# Editing a minibinder against a Mediterraneibacter S26 family signal peptidase

Target sequence: MLKNKYTVEFDSLMEIIETKLSQGSEVIILATGNSMMPLFKHKRDQVCLIKERNLKKYDMILYRRLNGQYVLHRIVGKNSDGFILRGDNQLENEYSIQLEQVIAKVISFKRKGKDYRCTNLIYSCYARVWVNTCWLRHLILKIKVVLSTFSSVWK

Starting binder, 78 residues: QEIDLALEQYNPDAEPDEDGPSADEMLAMLEETMEKIKNSKDPALRRWYRLAKRRYDMIKANPAAASKMEYHPVRFRQ

Predicted starting complex, target first:
């Protein structure tokens, strides 16, 4: 697929970021998108990235999909085919993510203007609770759909 | 040493963001970025400078392109 001139320029900027990470620099970027809600909100929060190969369940990582898209999601597991990722606001897993696709790990973040480390006890507990209660979020969303349907029927 | 830079991503399919920076604001951010790193000997920052200058020239020549730029602040910290 041929990329236009401006898409090539963005890929070049991302290569510079990857180079700085490989040199041992920390890189701080703005969180974009809502796939990591409720922890991060689009353009409200910032994440601090480092290059790291030793990745564990619950780590938040920046990786590049095979289609070239850059994604920041949470490791929810690993199997023989690779890492299993899911955004905190998503219900479906992404499978077979290889270590070679991983660009960086989040070590700290600024949320609503306050700085936190990913090892913070409260946020460690949040991560564990949130990952393991995905089924409950499925149920809540089903209930919301049913209630919205009833509301639209009544005048 | 901390170096604050701006990363602007061109997206021809982007919808205008009324809360986003204007073309003049983007030009000012790019000027600030270029000034911060204009004398850097770091090859990565030299590449950043060249890309920032190209984006500056593009927006200057066509301010309507600013509505298709997604702004992403980036900070490098050693």
């Amino acid at each position: 697929m041929l990329k236009n001139k401006y898409t090539v320029e963005f890929d070049s900027l991302m290569e510079i970021i990857e180079t700085k990470l490989s040199q041992g620099s920390e890189v701080i970027i703005l969180a974009t998108g809502n796939s990591m809600m409720p922890l991060f909100k689009h353009k409200r929060d910032q994440v601090c990235l480092i290059k790291e190969r030793n990745l564990k369940k619950y780590d938040m990582i920046l990786y590049r999909r095979l289609n070239g898209q850059y994604v920041l999601h949470r490791i929810v597991g690993k199997n023989s085919d690779g890492f299993i990722l899911r955004g905190d606001n998503q219900l479906e897993n992404e499978y077979s993510i290889q270590l070679e696709q991983v660009i960086a790990k989040v070590i700290s973040f600024k949320r609503k203007g306050k700085d936190y480390r990913c090892t913070n006890l409260i946020y460690s507990c949040y991560a564990r609770v949130w990952v393991n209660t995905c089924w409950l979020r499925h149920l809540i969303l089903k209930i919301k759909v049913v209630l919205s349907t009833f509301s639209s029927v009544w005048k | 040493q901390e170096i604050d830079l701006a990363l602007e991503q061109y997206n021809p399919d982007a919808e205008p963001d009324e809360d986003g920076p204007s073309a003049d604001e983007m030009l000012a951010m790019l000027e600030e970025t270029m000034e911060k790193i204009k004398n850097s000997k770091d090859p990565a920052l030299r590449r950043w400078y060249r890309l920032a200058k190209r984006r500056y020239d593009m927006i200057k020549a066509n301010p309507a392109a600013a509505s298709k730029m997604e702004y992403h602040p980036v900070r490098f910290r050693q």

The site combines a target helix, including Y6 through Q23, with a target strand, including E26 through L30. The binder's first strand and second helix lie against the helix, while its second strand forms backbone hydrogen bonds with the target's E26 and I28.

All structures and effects on binding described here come from prediction, and none from laboratory measurement. Edits always refer to binder residues. Each design is made from, and compared with, the working design, meaning the best so far.

## Design 1: D42N

With D42N applied, predicted binding is greatly reduced. The binder's D42, in a loop, forms a salt bridge with the target's K20. Asparagine is similar in size but uncharged, and the variant cannot be placed reliably on the target. This suggests that the negative charge matters, so D42 stays.

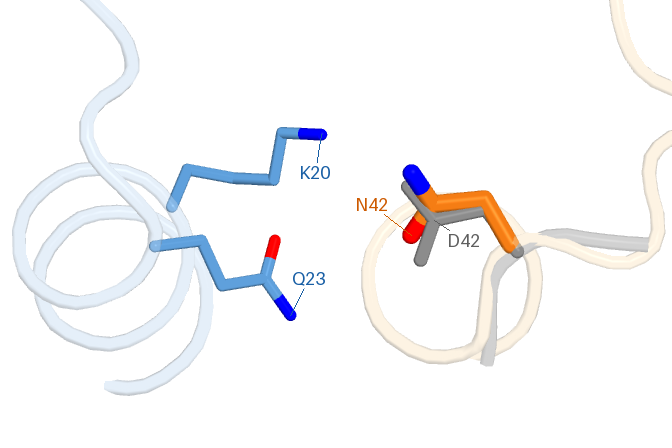
D42N, overlaid on the earlier design's pose near the target's K20 and Q23, with the old side chain gray, the new one orange and target residues blue. Only one of the repeated predictions is pictured each time, with dashes for its possible hydrogen bonds; the text counts only contacts that most of the models share.

## Design 2: D42N+R54Q

D42N+R54Q is predicted to bind far more loosely than the working design. Besides the charge facing the target's K20, it removes the second-helix arginine that pairs with the target's E9. Again no dependable complex emerges. Since D42N alone does the same, this says little about R54Q, and neither edit is kept.

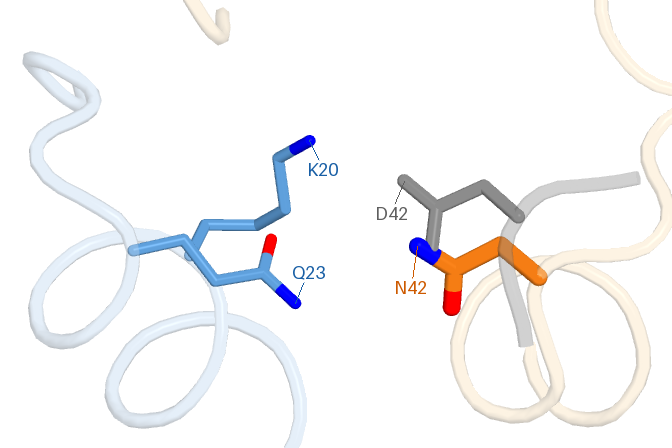
D42N shown with the target's K20 and Q23.

## Design 3: F76M

In the F76M variant, the modelled interaction is weakened. The binder's F76, on the second strand, rests against the target's K20 and V27. Methionine is hydrophobic too, but may lack the flat, rigid surface that suits this spot. The variant's placement is uncertain, and F76 stays.

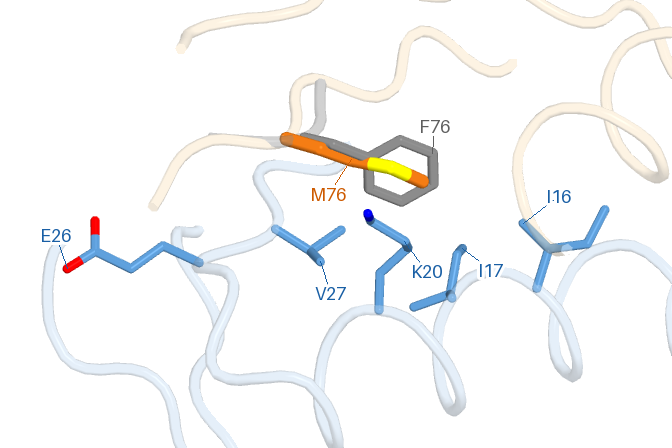
F76M amid the target's I16, I17, K20, E26 and V27.

## Design 4: A44K+R55E

The A44K+R55E change sharply decreases predicted affinity. Both positions are on the second helix, where A44 touches the target's K20 and R55 grazes its E9. Each edit puts like charges close together, so repulsion is plausible, but the variant has no trustworthy pose and the edits cannot be separated. Both are dropped.

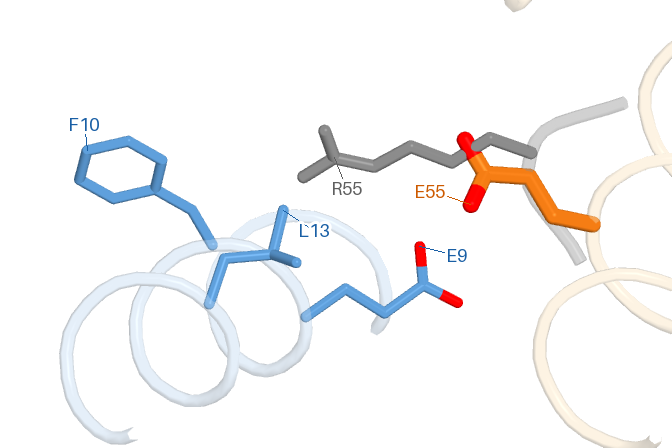
R55E, overlaid on the earlier design's pose near the target's E9, F10 and L13.

## Design 5: E31R+R47Q+W48F

With E31R+R47Q+W48F applied, binding is predicted to improve. Position 31, on the first helix, makes no lasting target contact before or after. On the second helix, Q47 replaces a salt bridge to the target's E15 with a hydrogen bond and still touches its I16. F48 covers the target's L13 and I16 as tryptophan did, while the binder's V74 loses touch with the target's I17.

The smaller ring may sit more comfortably on this hydrophobic patch, but no single edit can take the credit. All three enter the working design.

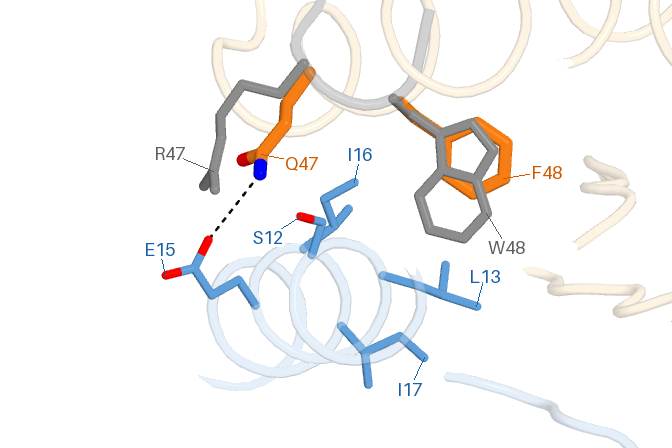
R47Q and W48F beside the target's S12, L13, E15, I16 and I17.

## Design 6: Q9R

Q9R is expected to bind more loosely than the working design. On the first strand, arginine touches the target's F10 just as glutamine does. Elsewhere, the binder's L51 gains contact with the target's L13, and its R77 loses contact with the target's I28. These shifts offer no clear explanation, though a charged group may be awkward beside an aromatic ring. The edit is dropped.

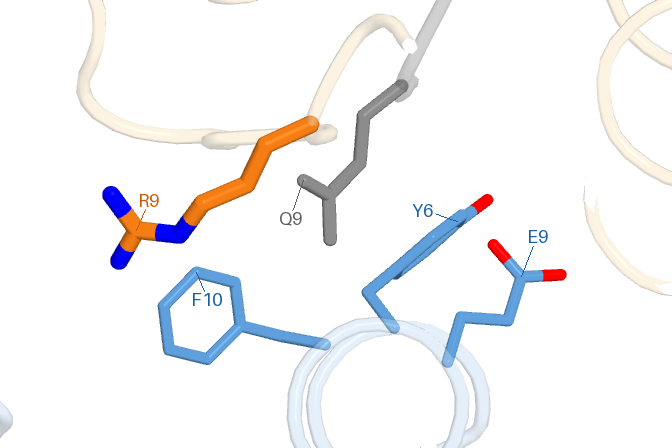
Q9R near the target's Y6, E9 and F10.

## Design 7: A14M

In the A14M variant, the computed interaction is strengthened. Neither side chain at this loop position holds a contact with the target, so the interface does not account for the gain. An effect on the binder's own shape is possible. A14M joins the working design.

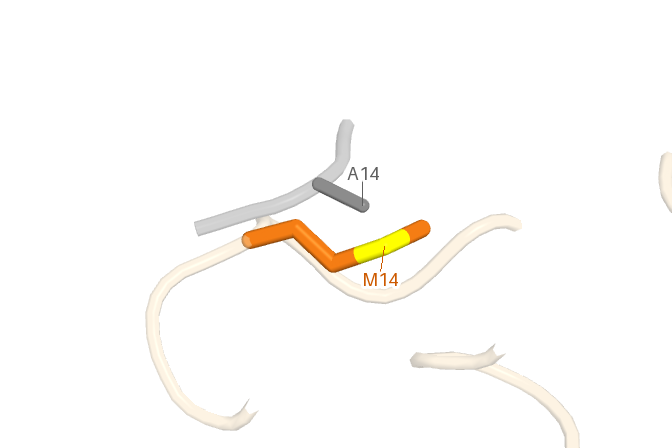
A14M, with no target residue near enough to draw.

## Design 8: N11D+Q47M+R55N

The N11D+Q47M+R55N change lowers predicted affinity. Loop position 11 stays clear of the target. M47 lies against the target's E15 as well as I16, and the binder's E70 gains a salt bridge with the target's K43. However, R55 pairs with the target's E9 in the working design, and the short, neutral asparagine only brushes it. That lost salt bridge is a plausible cause, though untested alone. None of the edits is kept.

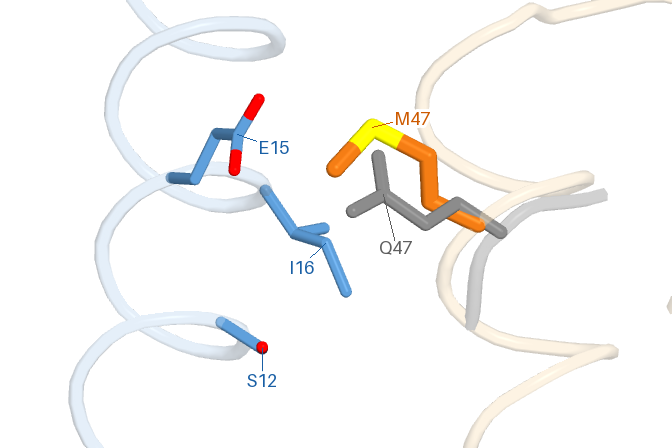
Q47M beside the target's S12, E15 and I16.

## Design 9: Q9L+L51M

With Q9L+L51M applied, predicted binding is greatly enhanced. The binder's Q9 touches the target's F10 and hydrogen-bonds to the backbone of its E9. Leucine gives up that bond but nestles against the target's Y6, E9 and F10, a nonpolar side chain meeting aromatic rings.

On the second helix, position 51 shifts from the target's S12 and I16 to its E9, S12 and L13, while the binder's L7 largely withdraws from L13. Either edit could be responsible, and both enter the working design.

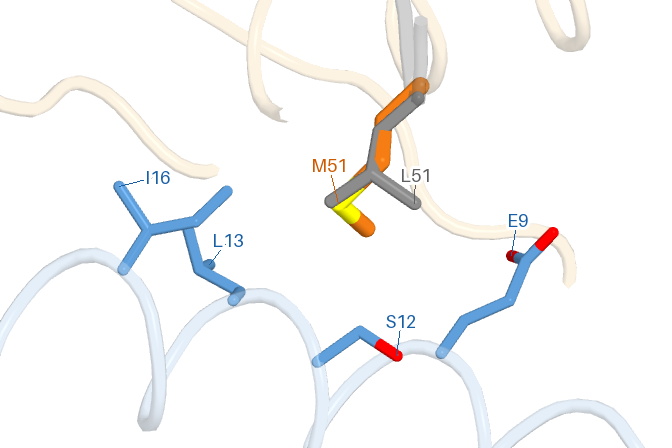
L51M among the target's E9, S12, L13 and I16.

## Design 10: F76W

F76W is predicted to bind far more loosely than the working design. Tryptophan still meets the target's K20 and V27, but other contacts vanish: the binder's D42 loses a hydrogen bond to the target's Q23, V74 leaves the target's I29, and R77 no longer rests against the target's E26. The larger ring may be pushing the surrounding interface out of position. F76 stays.

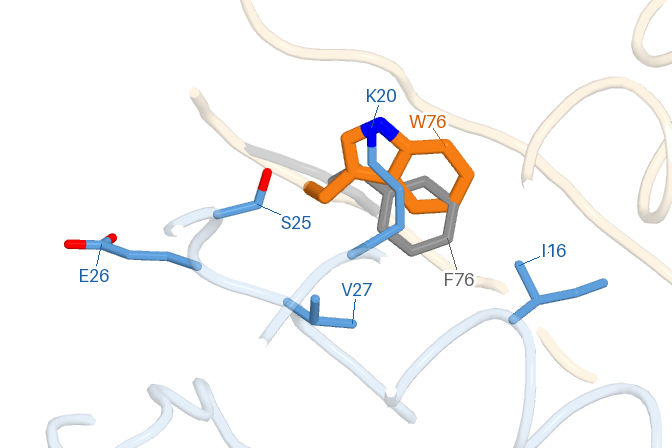
F76W with the target's I16, K20, S25, E26 and V27.

## Design 11: F76M+R77H

In the F76M+R77H variant, the modelled interaction is weaker. M76 reaches the target's K20 but not V27. H77 keeps the backbone hydrogen bond to the target's E26, yet loses arginine's salt bridge with it and the contact with the target's I28. Histidine is shorter and mostly neutral, which fits these losses, but F76M was already unfavorable alone, so the cost of R77H is unknown. Both are dropped.

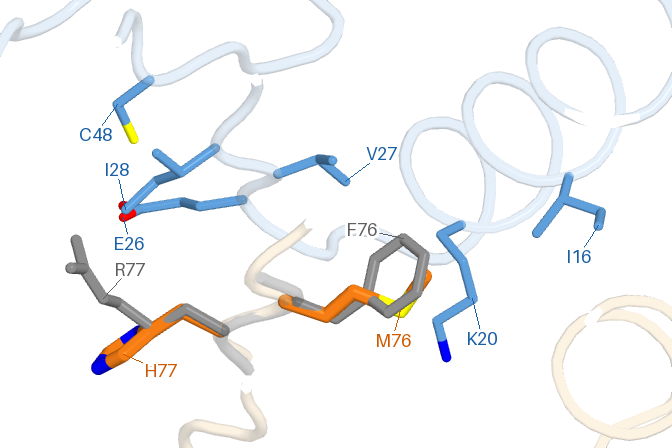
R77H and F76M near the target's I16, K20, E26, V27, I28 and C48.

## Design 12: M51L

The M51L change leaves predicted affinity about the same. Leucine returns to the target's S12 and I16, giving up methionine's contacts with the target's E9 and L13. Either hydrophobic residue seems to serve. Because this variant retains L9, it points to Q9L as the main source of the gain in design 9. The working design keeps M51.

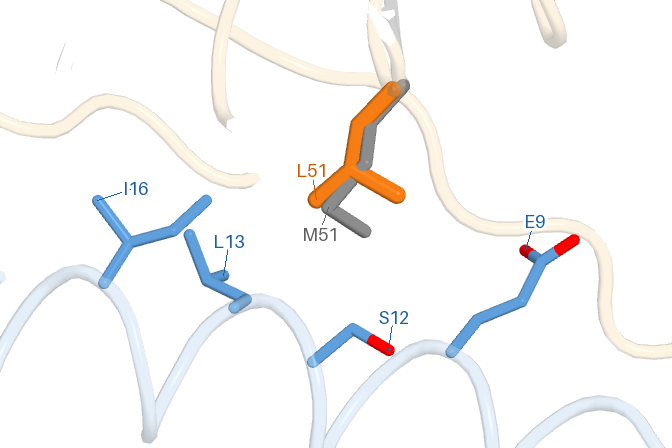
M51L among the target's E9, S12, L13 and I16.

## Design 13: L7E+A44V+R75S

With L7E+A44V+R75S applied, binding is expected to weaken. On the first strand, E7 loses leucine's faint contact with the target's L13. S75, on the second strand, preserves both the backbone bond and the contact with the target's I28. V44 adds the target's I16 to alanine's neighbors, T19 and K20.

The binder's V74 regains the target's I17, but D42, M51 and R77 lose their links to the target's Q23, E9 and I28, respectively. Crowding at position 44 is one possible cause. None of the edits is kept.

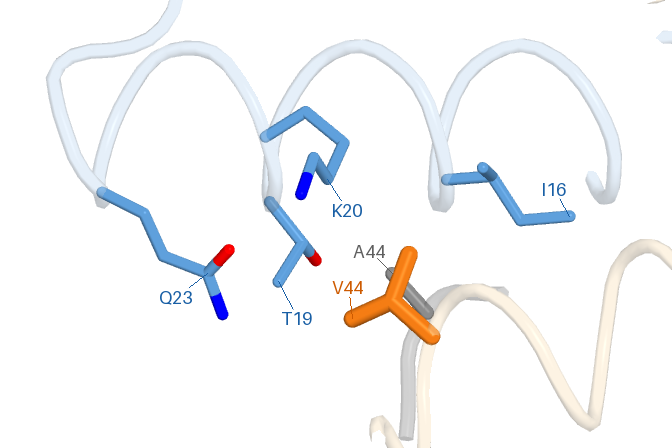
A44V beside the target's I16, T19, K20 and Q23.

## Design 14: L9K+F76W

L9K+F76W is predicted to bind much more loosely than the working design. Lysine brings a charge to where leucine meets the target's Y6, E9 and F10, and tryptophan adds bulk by the target's K20 and V27. No reliable arrangement is found. F76W is very costly alone, so the share due to L9K is unclear. Both are dropped.

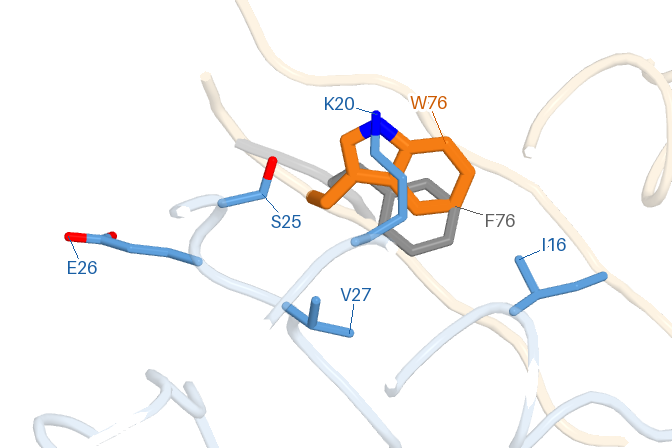
F76W near the target's I16, K20, S25, E26 and V27.

## Design 15: N11H+A44R+E70W

In the N11H+A44R+E70W variant, the computed interaction is greatly weakened. In the working design, N11 touches the target's Y6, and E70, on the second strand, hydrogen-bonds to it. Tryptophan removes the carboxylate that accepts this bond, while R44 puts a long, positive side chain by the target's K20. With the pose uncertain, blame cannot be assigned, and all three are dropped.

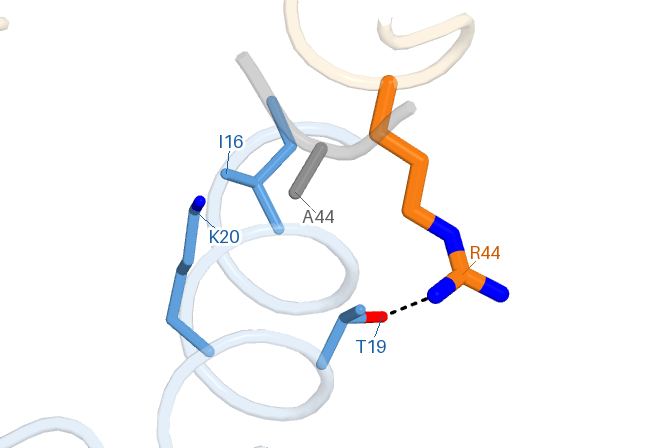
A44R beside the target's I16, T19 and K20.

## Design 16: Q47T+V74F

The Q47T+V74F change markedly decreases predicted affinity. T47 keeps contact with the target's I16, and F74, on the second strand, reaches the target's L13 as well as I29. Yet the binder's D42 loses its bond to the target's Q23, and R77 slips off the target's I28. The ring may be too bulky, or the branched threonine may suit the helix poorly. Neither is kept.

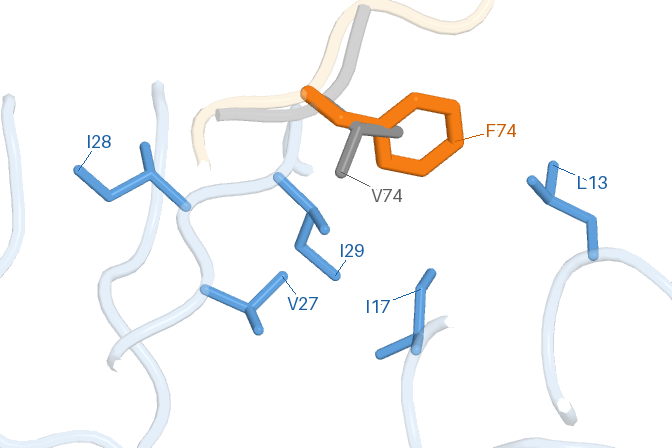
V74F among the target's L13, I17, V27, I28 and I29.

## Design 17: E70S+H72Y

With E70S+H72Y applied, predicted binding is reduced. S70 gives up glutamate's hold on the target's Y6 and only skims its K43. Y72, on the same strand, retains histidine's contacts with the target's F10 and L13 and hydrogen-bonds to Y6. The binder's Y10 also gains a backbone hydrogen bond to the target's E9. The new bonds may not compensate for losing E70, although the edits are not separated. Both are dropped.

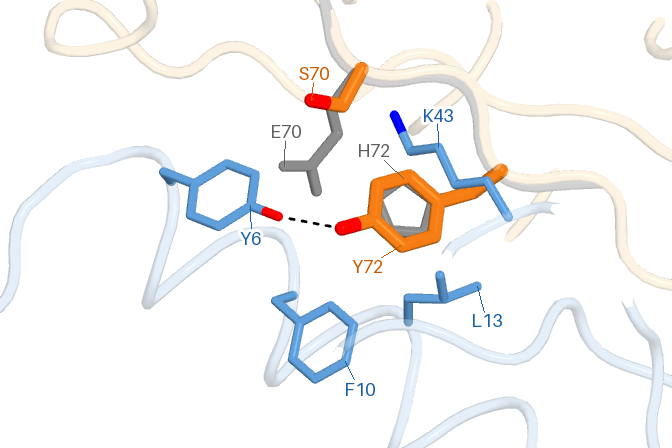
H72Y and E70S with the target's Y6, F10, L13 and K43.

## Design 18: L7A+N11D+A44I

L7A+N11D+A44I is expected to bind more loosely than the working design. A7 touches the target's L13, and D11 keeps the contact with its Y6. Like valine before it, I44 extends to the target's I16. Once more the binder's V74 gains the target's I17, while D42 and M51 lose the target's Q23 and E9. The binder's F48 also leaves the target's L13. The recurring pattern suggests that bulk at position 44 shifts the helix, though both designs edit position 7 too. None of the edits is kept.

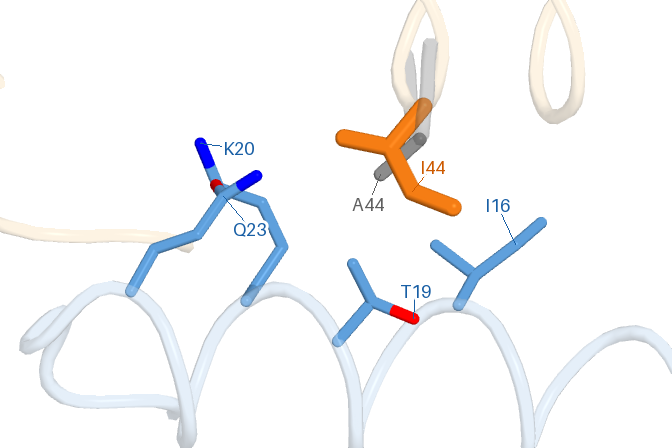
A44I beside the target's I16, T19, K20 and Q23.

## The final design: Q9L+A14M+E31R+R47Q+W48F+L51M

The best overall is design 9, which has a confidently modelled interface and is predicted to bind far better than the starting binder.

Final sequence: QEIDLALELYNPDMEPDEDGPSADEMLAMLRETMEKIKNSKDPALRQFYRMAKRRYDMIKANPAAASKMEYHPVRFRQ

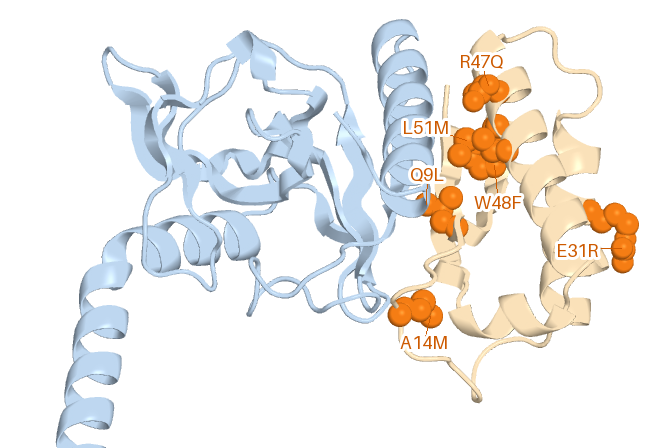
The whole final complex, with the target pale blue, the binder pale orange and side chains that differ from the start as orange spheres.

## What this target wants

Along the target's helix, the predictions favor hydrophobic side chains of moderate size. The clearest case is leucine at binder position 9, against the target's Y6 and F10, where arginine is unfavorable. F48 covers the target's L13 and I16, and position 51 accepts leucine or methionine. M14 is also favored, for reasons the contacts leave open.

Around the target's K20, the predictions favor a negative charge at binder position 42 and phenylalanine at 76, where both methionine and tryptophan fare worse. Alanine looks safest at 44, although its larger replacements all came with other edits.

The binder's R75 and R77 supply the backbone pairing with the target's strand, with V74 against the target's I29. The favored design also retains salt bridges from R55 and R77 to the target's E9 and E26, and a hydrogen bond from E70 to its Y6, though none of these is tested alone. Avoid neutralizing D42, and be wary of placing like charges together or enlarging positions 44, 74 and 76. In these models, a larger side chain often brings losses elsewhere in the interface, even when it gains a contact of its own.